The target is a cupin from Bacillota.

Target sequence: MSLSNIDETKIVTLPDGLYKNVQGQVLISPANGSDENVLRLFHIAQGGFSANHEHDFPHYIYVLEGEGTIELNHEKFPIRAGSYAFVPNNAQHQLVNTATTGQTLKFLCMVPVEGHKGFPE

Starting nanobody, numbered sequentially along its chain: QVQLQESGGGLVQAGGSLRLSCAASGSLSSIQAAGWYRQAPGKEREFVAAIIRDGRTNYADSVKGRFTISRDNAKNTVYLQMNSLKPEDTAVYYCAVNGRNEPYLFYWGQGTQVTVSS

In silico complex, binder last:
Amino acid sequence: MSLSNIDETKIVTLPDGLYKNVQGQVLISPANGSDENVLRLFHIAQGGFSANHEHDFPHYIYVLEGEGTIELNHEKFPIRAGSYAFVPNNAQHQLVNTATTGQTLKFLCMVPVEGHKGFPE
Amino acid sequence: QVQLQESGGGLVQAGGSLRLSCAASGSLSSIQAAGWYRQAPGKEREFVAAIIRDGRTNYADSVKGRFTISRDNAKNTVYLQMNSLKPEDTAVYYCAVNGRNEPYLFYWGQGTQVTVSS
Repeated sequence: MSLSNIDETKIVTLPDGLYKNVQGQVLISPANGSDENVLRLFHIAQGGFSANHEHDFPHYIYVLEGEGTIELNHEKFPIRAGSYAFVPNNAQHQLVNTATTGQTLKFLCMVPVEGHKGFPE
Repeated sequence: QVQLQESGGGLVQAGGSLRLSCAASGSLSSIQAAGWYRQAPGKEREFVAAIIRDGRTNYADSVKGRFTISRDNAKNTVYLQMNSLKPEDTAVYYCAVNGRNEPYLFYWGQGTQVTVSS
């Protein structure tokens, strides 16, 4: 059963260093019976960023709130509420909150279950 | 699986330098990022420096300009050059790495003590 609200969903902090000012919430996962994909909600606070990396699984991204950039294969593109992106396997990427107003960059991120291995609890 | 062993810690006077080494068992070519973290008594473990596969680095503000992270792929080793050491740098220093396809799984070393006397 997989009907709930983010108000009742655990917030975890991503490790400082490779990430900065990043929190996540796991919305749909194998715990809900989803055995192929995991849906996460990420919050990047002002001055924050996701890891700058690449890997053999994709990301499916939809921006809900805020503004920033996404770096894809070493080229930066602006993102804002309503932006969406597909990050294919092995594409270098990083999301950065570029707001100066204190606004959080909030986005949905879906990955296959293998891309969620070891996510903080 | 990667196993890590830190070395190079010790006692040094303020203003001095130390170079930490982190030897990895396993191929560093499969490692996405390597980093150094430290933990002082009674404090949480904190980020010090990281180096990612493409060579870019990131540093905690408290060490920027004084510490340099590097890697030597031929030796499967990650280094932390620590210059202009301060008593506040006293901590156990841990090496950590993650795999290319395991962005959230960190493998940790056992730690090496660095003590900076005033």

Every structure and binding outcome here is a computed prediction, not a measurement.

## Design 1: N98F

Problem: Can you tell me how predicted binding shifts, if at all, with N98F?

Solution: It hardly shifts, so the starting nanobody remains the baseline. In CDR3, Asn98 only grazes the target's Leu18. Phenylalanine packs against that leucine, but the binder's Phe106 loses its own contact there, so one hydrophobic contact seems simply to replace another.

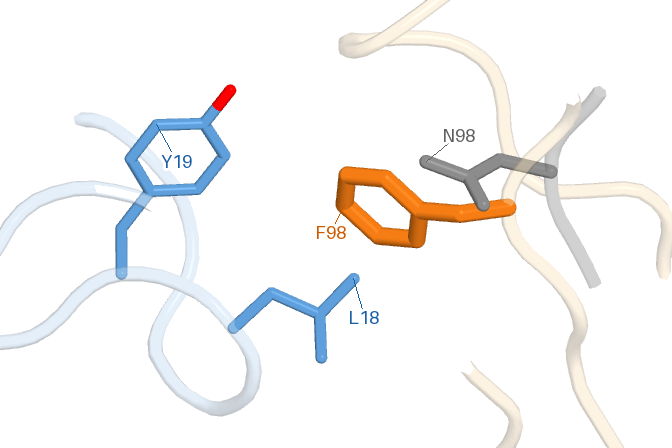
N98F near target Leu18 and Tyr19, with the old side chain gray, the new one orange and target residues blue. Throughout, dashed lines are the polar contacts of just the one model drawn; the discussion ignores those that don't recur across predictions.

## Design 2: Y104L

Problem: Would Y104L strengthen the nanobody's modelled grip on the target?

Solution: No, it weakens the predicted grip, and tyrosine stays. Tyr104 in CDR3 lies against target Leu14, Tyr19, His116, Gly118, Phe119 and Pro120, and hydrogen-bonds to Arg40. Leucine keeps only Tyr19, Gly118 and Phe119. A new contact between binder Glu102 and target Lys117 apparently cannot make up for the missing ring and hydroxyl.

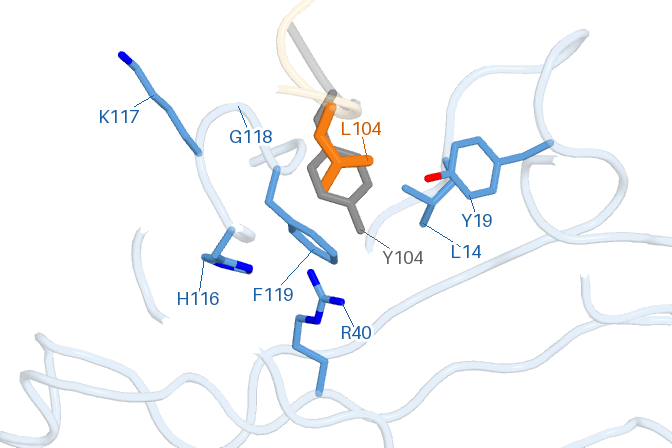
Y104L among target residues including Tyr19, Arg40, His116 and Phe119.

## Design 3: Y104K

Problem: Pick the word for the Y104K variant's predicted binding: stronger or weaker?

Solution: Far weaker in the prediction, so the baseline stands. The variant cannot be placed reliably on the target, leaving its contacts unknown. A flexible, positive lysine is plausibly a poor substitute for an aromatic ring that sits against target Tyr19 and Phe119, close to the positive Arg40.

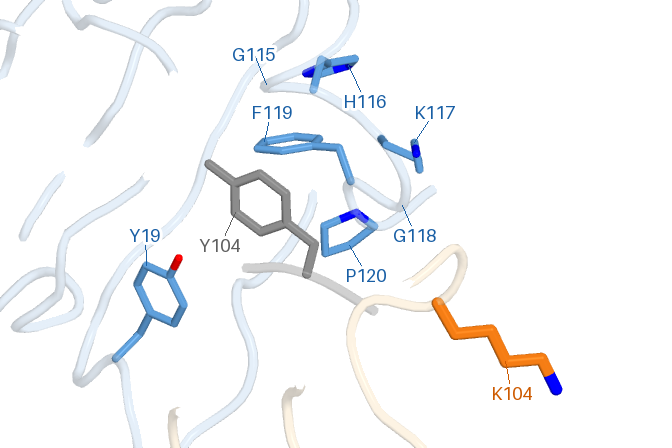
Y104K laid onto the baseline's pose, near target Tyr19 and Gly115 through Pro120.

## Design 4: I52V and R100K

Problem: How does computed binding shift, if at all, with I52V and R100K together?

Solution: It shifts upward, and both mutations enter the baseline. In CDR2, Val52 touches target Asn52 as isoleucine did. In CDR3, Lys100 keeps arginine's contact with target His55 and its hydrogen bond to Asn90, but loses the salt bridge to Glu54, as does binder Arg53. Meanwhile, binder Ala50 meets target Gly17, and binder Asp54 hydrogen-bonds to target Asn52. These gains may outweigh the losses, but neither mutation can be credited alone.

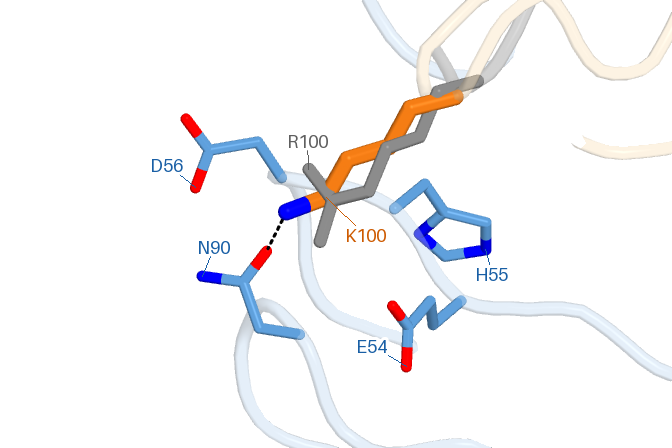
R100K beside target Glu54, His55, Asp56 and Asn90.

## Design 5: N101Y

Problem: Would N101Y be expected to tighten the binder's hold?

Solution: No, the predicted hold is much weaker, and the mutation is dropped. Asn101 in CDR3 hydrogen-bonds to the backbone of target Asp56, whereas tyrosine merely rests against that residue. Binder Leu105 also leaves target Lys117 and Gly118, suggesting that the bulky ring disturbs the loop, although binder Arg53 regains its salt bridge to target Glu54.

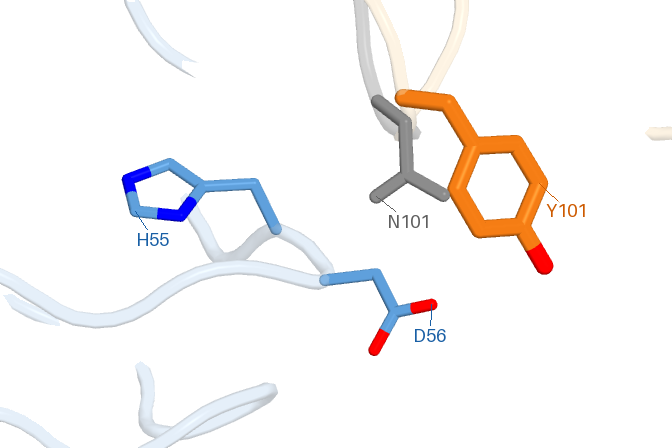
N101Y beside target His55 and Asp56.

## Design 6: P103A

Problem: Which word fits the modelled binding of P103A: stronger or weaker?

Solution: Neither; it is about equal, and proline stays. Pro103 in CDR3 leans on target Phe57, while alanine instead makes a backbone hydrogen bond to target Tyr19. Elsewhere, binder Arg53 pairs with target Glu54, Lys100 leaves target His55, and Leu105 trades target Lys117 and Gly118 for Leu18. The exchanges appear to cancel.

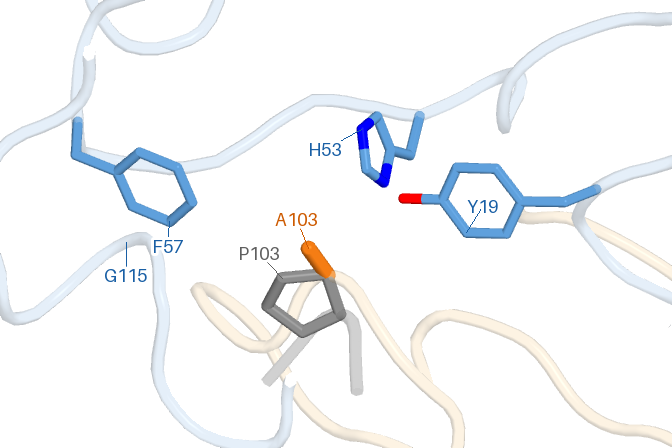
P103A with target Tyr19, His53, Phe57 and Gly115.

## Design 7: V52F and N101F

Problem: Can you say how predicted binding moves with V52F plus N101F?

Solution: It moves downward, and neither is kept. Phe52 adds target Leu18 to its contact with Asn52, but binder Ala33 loses that leucine. Phe101 touches target Asp56 without the backbone hydrogen bond. As with N101Y, binder Leu105 lets go of the target while Arg53 recovers its salt bridge. That resemblance casts suspicion on N101F, though the two mutations are not tested separately.

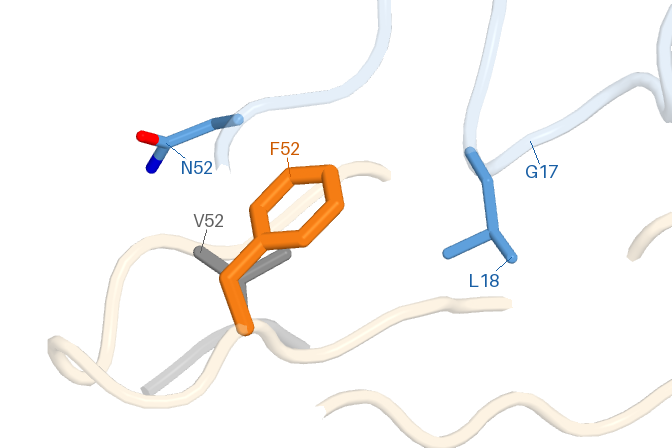
V52F near target Gly17, Leu18 and Asn52.

## Design 8: A34M

Problem: Would A34M strengthen the computed grip?

Solution: Yes, it strengthens predicted binding, and Met34 joins the baseline. Neither alanine nor methionine at this CDR1 position makes lasting contact with the target. Binder Tyr37 even loses a hydrogen bond to the backbone of target Asp16, and binder Ala50 leaves target Gly17. The contacts do not explain this gain.

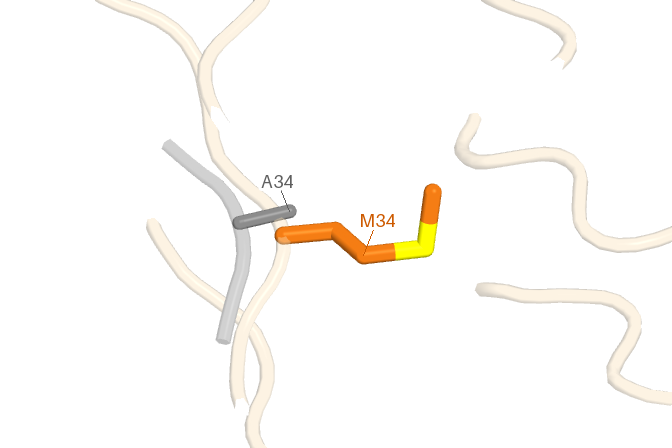
A34M, with no target residue close enough to be drawn.

## Design 9: L105I

Problem: Choose a word for predicted binding with L105I: stronger or weaker?

Solution: Neither; it is about the same, so leucine remains. Both isomers at this CDR3 position lie against target Lys117 and Gly118, which suggests that this patch is indifferent to where the side chain branches.

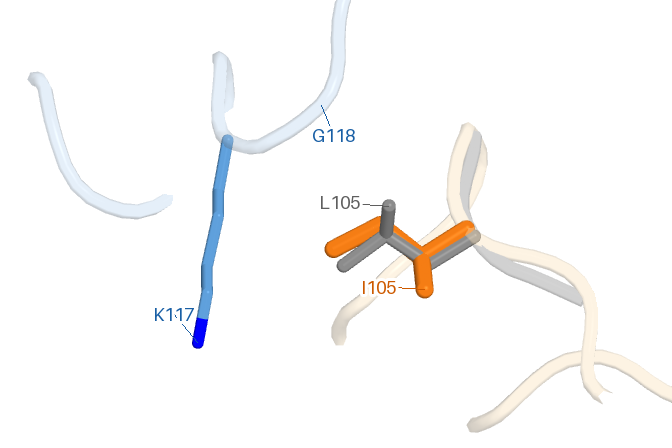
L105I beside target Lys117 and Gly118.

## Design 10: V52Q

Problem: Which way, if any, does modelled binding shift with V52Q?

Solution: It shifts downward, and valine stays. Val52 sits against target Asn52, whereas glutamine only brushes that residue and Leu18. Nearby, binder Asp54 loses its contact with target His74. A compact, nonpolar side chain may seat CDR2 better than a flexible, polar one.

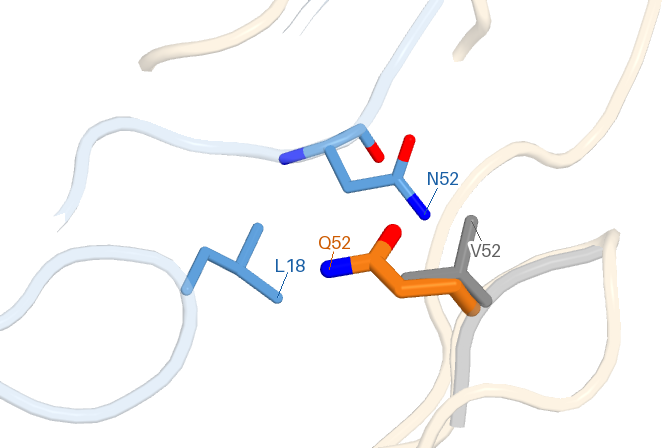
V52Q near target Leu18 and Asn52.

## Design 11: Q32H

Problem: Would Q32H give a firmer predicted hold on the target?

Solution: No, the modelled hold weakens, and the baseline keeps glutamine. Both residues at this CDR1 position touch target His53, but Gln32 hydrogen-bonds to the backbone of target Glu54, while histidine bonds to that of Asn52. Glutamine's reach and flexibility may suit this stretch of backbone better.

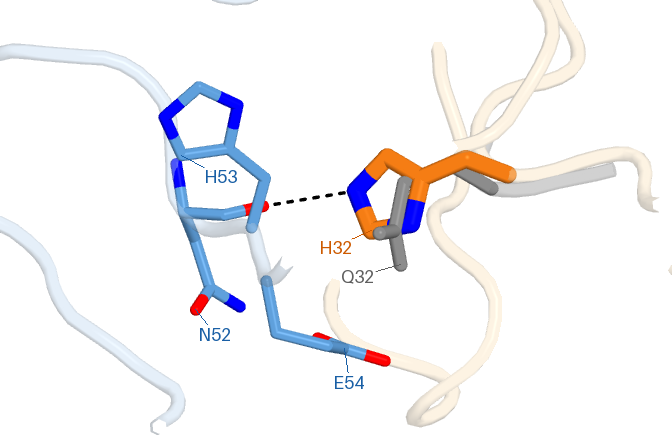
Q32H alongside target Asn52, His53 and Glu54.

## Design 12: G99L

Problem: Stronger or weaker: which describes computed binding with G99L?

Solution: Stronger in the prediction, and Leu99 is carried forward. This CDR3 position has no persistent target contact before or after, yet its neighbours gain some: Asn98 settles against target Leu18, and Lys100 forms a salt bridge with target Glu54. Framework Tyr37 also recovers its bond to the backbone of target Asp16. Replacing a flexible glycine may steady the loop in a useful shape.

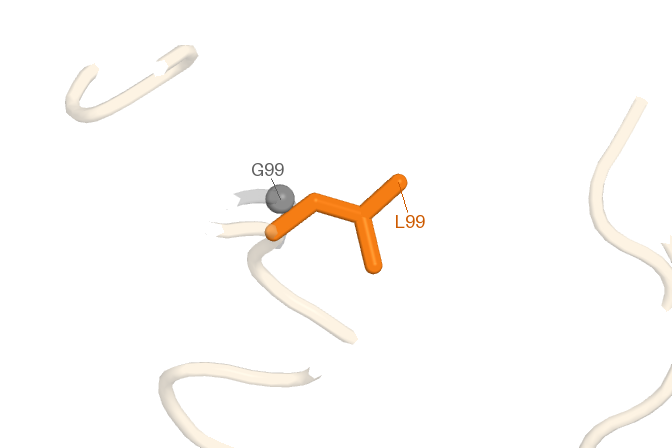
G99L, with no target residue near enough to appear.

## Design 13: A33R

Problem: Can you tell me how expected binding changes, if at all, with A33R?

Solution: It goes down, so alanine remains. Ala33 in CDR1 touches target Leu18. Arginine keeps that contact, reaches target Gly17 and hydrogen-bonds to its backbone, while binder Tyr104 and Phe106 pick up target Leu14 and Pro15, respectively. However, target Glu54 loses both its hydrogen bond from binder Gln32 and its salt bridge with binder Lys100. Accommodating the long side chain seems to cost more than it adds.

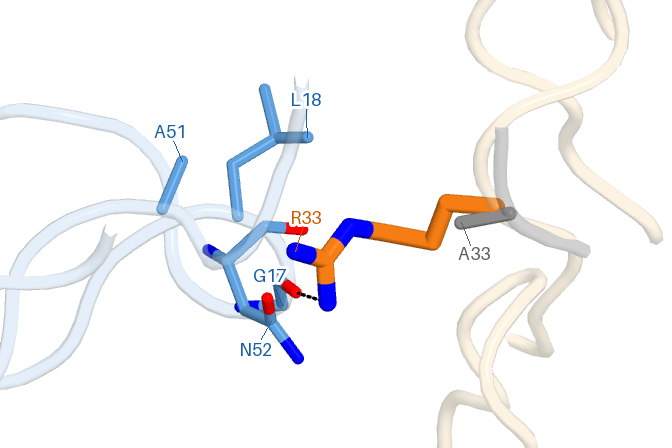
A33R among target Gly17, Leu18, Ala51 and Asn52.

## Design 14: N101H

Problem: Would N101H strengthen the binder's modelled grip?

Solution: No, it weakens the predicted grip and is set aside. In this baseline, Asn101 hydrogen-bonds to both the backbone and the side chain of target Asp56. Histidine stays in contact but makes neither bond. Binder Lys100 also loses its salt bridge to that aspartate, Ala33 leaves target Leu18, and Tyr104 leaves target Tyr19. Polarity alone appears insufficient here.

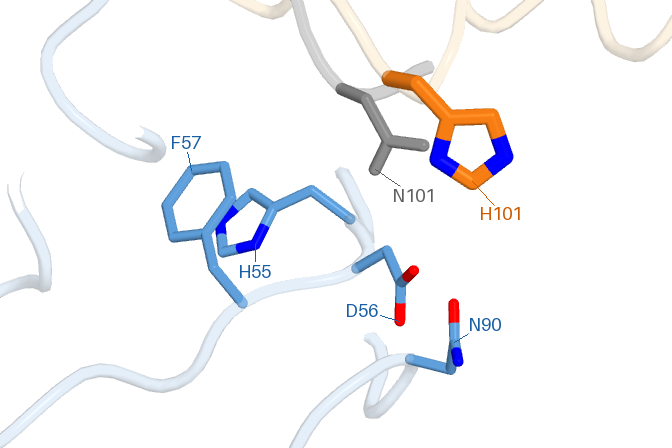
N101H with target His55, Asp56, Phe57 and Asn90.

## Design 15: F106Y

Problem: Pick the word for predicted binding with F106Y: stronger or weaker?

Solution: Neither; it is roughly equal, and the baseline is unchanged. Either ring at this CDR3 position rests on target Leu18, and the added hydroxyl finds no target partner. Binder Pro103 gains contact with target His53 while binder Tyr37 loses its bond to target Asp16, apparently an even trade.

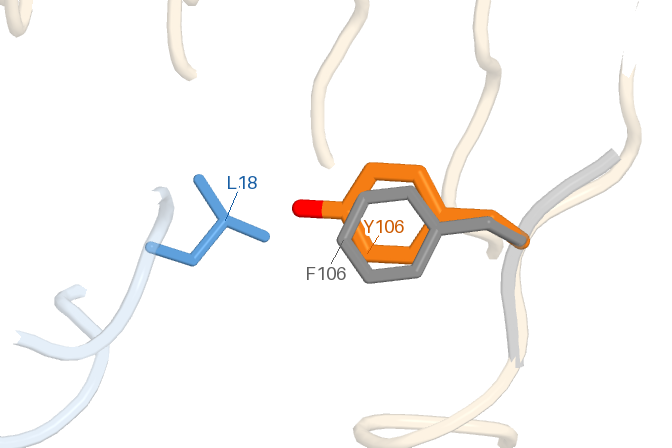
F106Y beside target Leu18.

## Design 16: N101S

Problem: How does computed binding respond, if at all, to N101S?

Solution: It shifts downward, and asparagine stays. Serine gives up both hydrogen bonds to target Asp56 and holds no stable contact at all. Binder Ala33, Lys100 and Tyr104 suffer the same losses as with histidine. Since a small residue and larger rings all fall short, asparagine's particular length and amide group probably matter more than bulk alone.

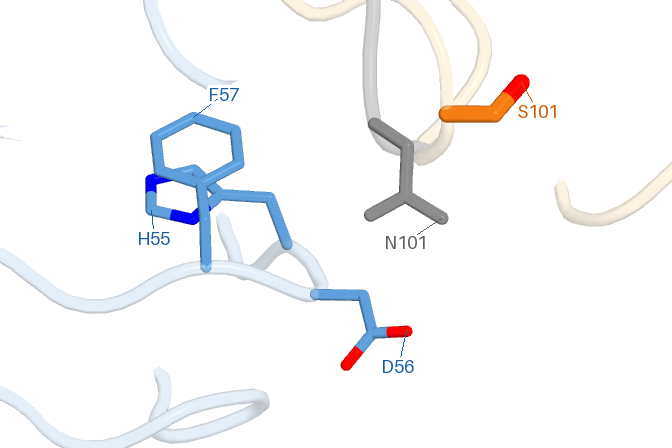
N101S near target His55, Asp56 and Phe57.

## Design 17: F106I

Problem: Would F106I be expected to strengthen the grip?

Solution: No, predicted binding stays roughly where it was, and phenylalanine is retained. Isoleucine still covers target Leu18, so a ring seems unnecessary. Binder Pro103 gains target Tyr19 and His53, and Tyr104 gains target Leu14. Against that, binder Ala33, Asn58 and Lys100 lose interactions with target Leu18, Phe49 and Glu54, respectively.

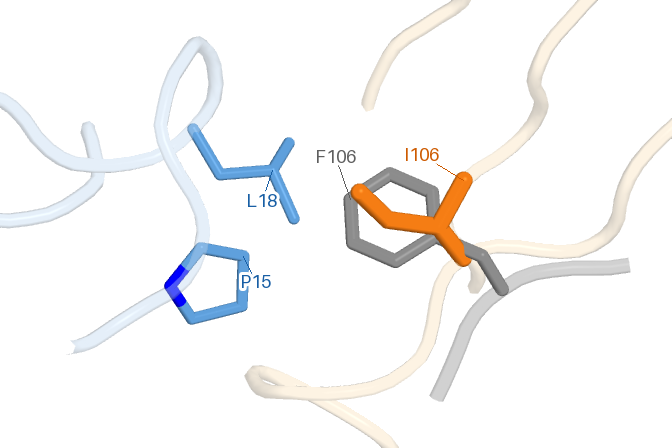
F106I beside target Pro15 and Leu18.

## Design 18: Y104R

Problem: Which word suits the modelled binding of Y104R: stronger or weaker?

Solution: Far weaker in the prediction, so tyrosine stays. Arginine still touches target Gly118 and Phe119, and hydrogen-bonds to the backbones of Gly115 and Lys117. But it gives up target Tyr19, His116 and Pro120, and puts a positive charge beside Arg40, tyrosine's hydrogen-bond partner. Binder Leu105 also loses target Gly118. Repulsion combined with lost packing would fit both this result and Y104K.

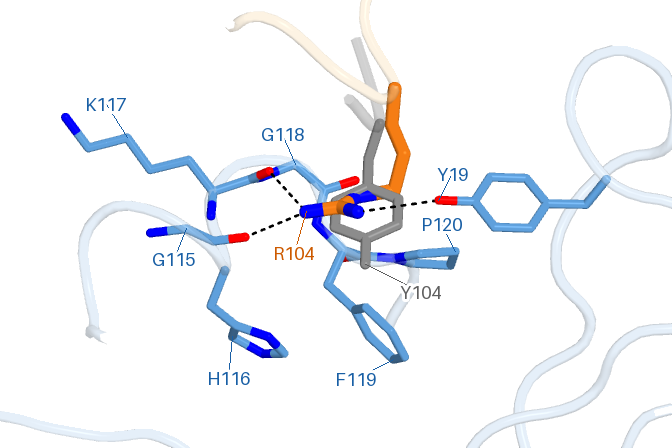
Y104R among target Tyr19 and Gly115 through Pro120.

## What the target wants

The best design overall carries A34M, I52V, G99L and R100K. It is predicted to bind far better than the starting nanobody, and its interface is modelled with confidence.

Final sequence: QVQLQESGGGLVQAGGSLRLSCAASGSLSSIQAMGWYRQAPGKEREFVAAIVRDGRTNYADSVKGRFTISRDNAKNTVYLQMNSLKPEDTAVYYCAVNLKNEPYLFYWGQGTQVTVSS

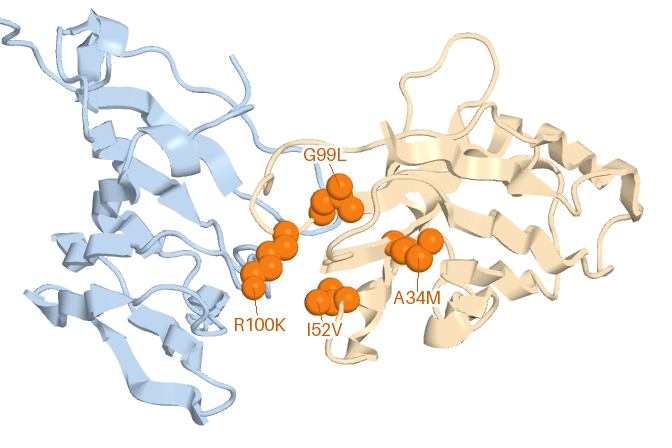
The whole final complex, with the target pale blue, the binder pale orange and the side chains of A34M, I52V, G99L and R100K as orange spheres.

The predictions favor two CDR3 anchors above all. Position 104 wants tyrosine, which spreads across target Tyr19, His116 and Gly118 through Pro120 while hydrogen-bonding to Arg40. Position 101 wants asparagine, bonded to target Asp56. Beside it, Lys100 complements the target's acidic Glu54 and Asp56, although it is tested only together with Val52.

In the other loops, the predictions favor glutamine at binder position 32, a small residue at 33 and a compact, nonpolar one at 52. Positions 105 and 106 tolerate the similar side chains tried, while Met34 and Leu99 help without steadily touching the target. The changes to avoid are positive charge or loss of the ring at 104, replacing the amide at 101, and buying new contacts at position 33 at the expense of the bonds to target Glu54.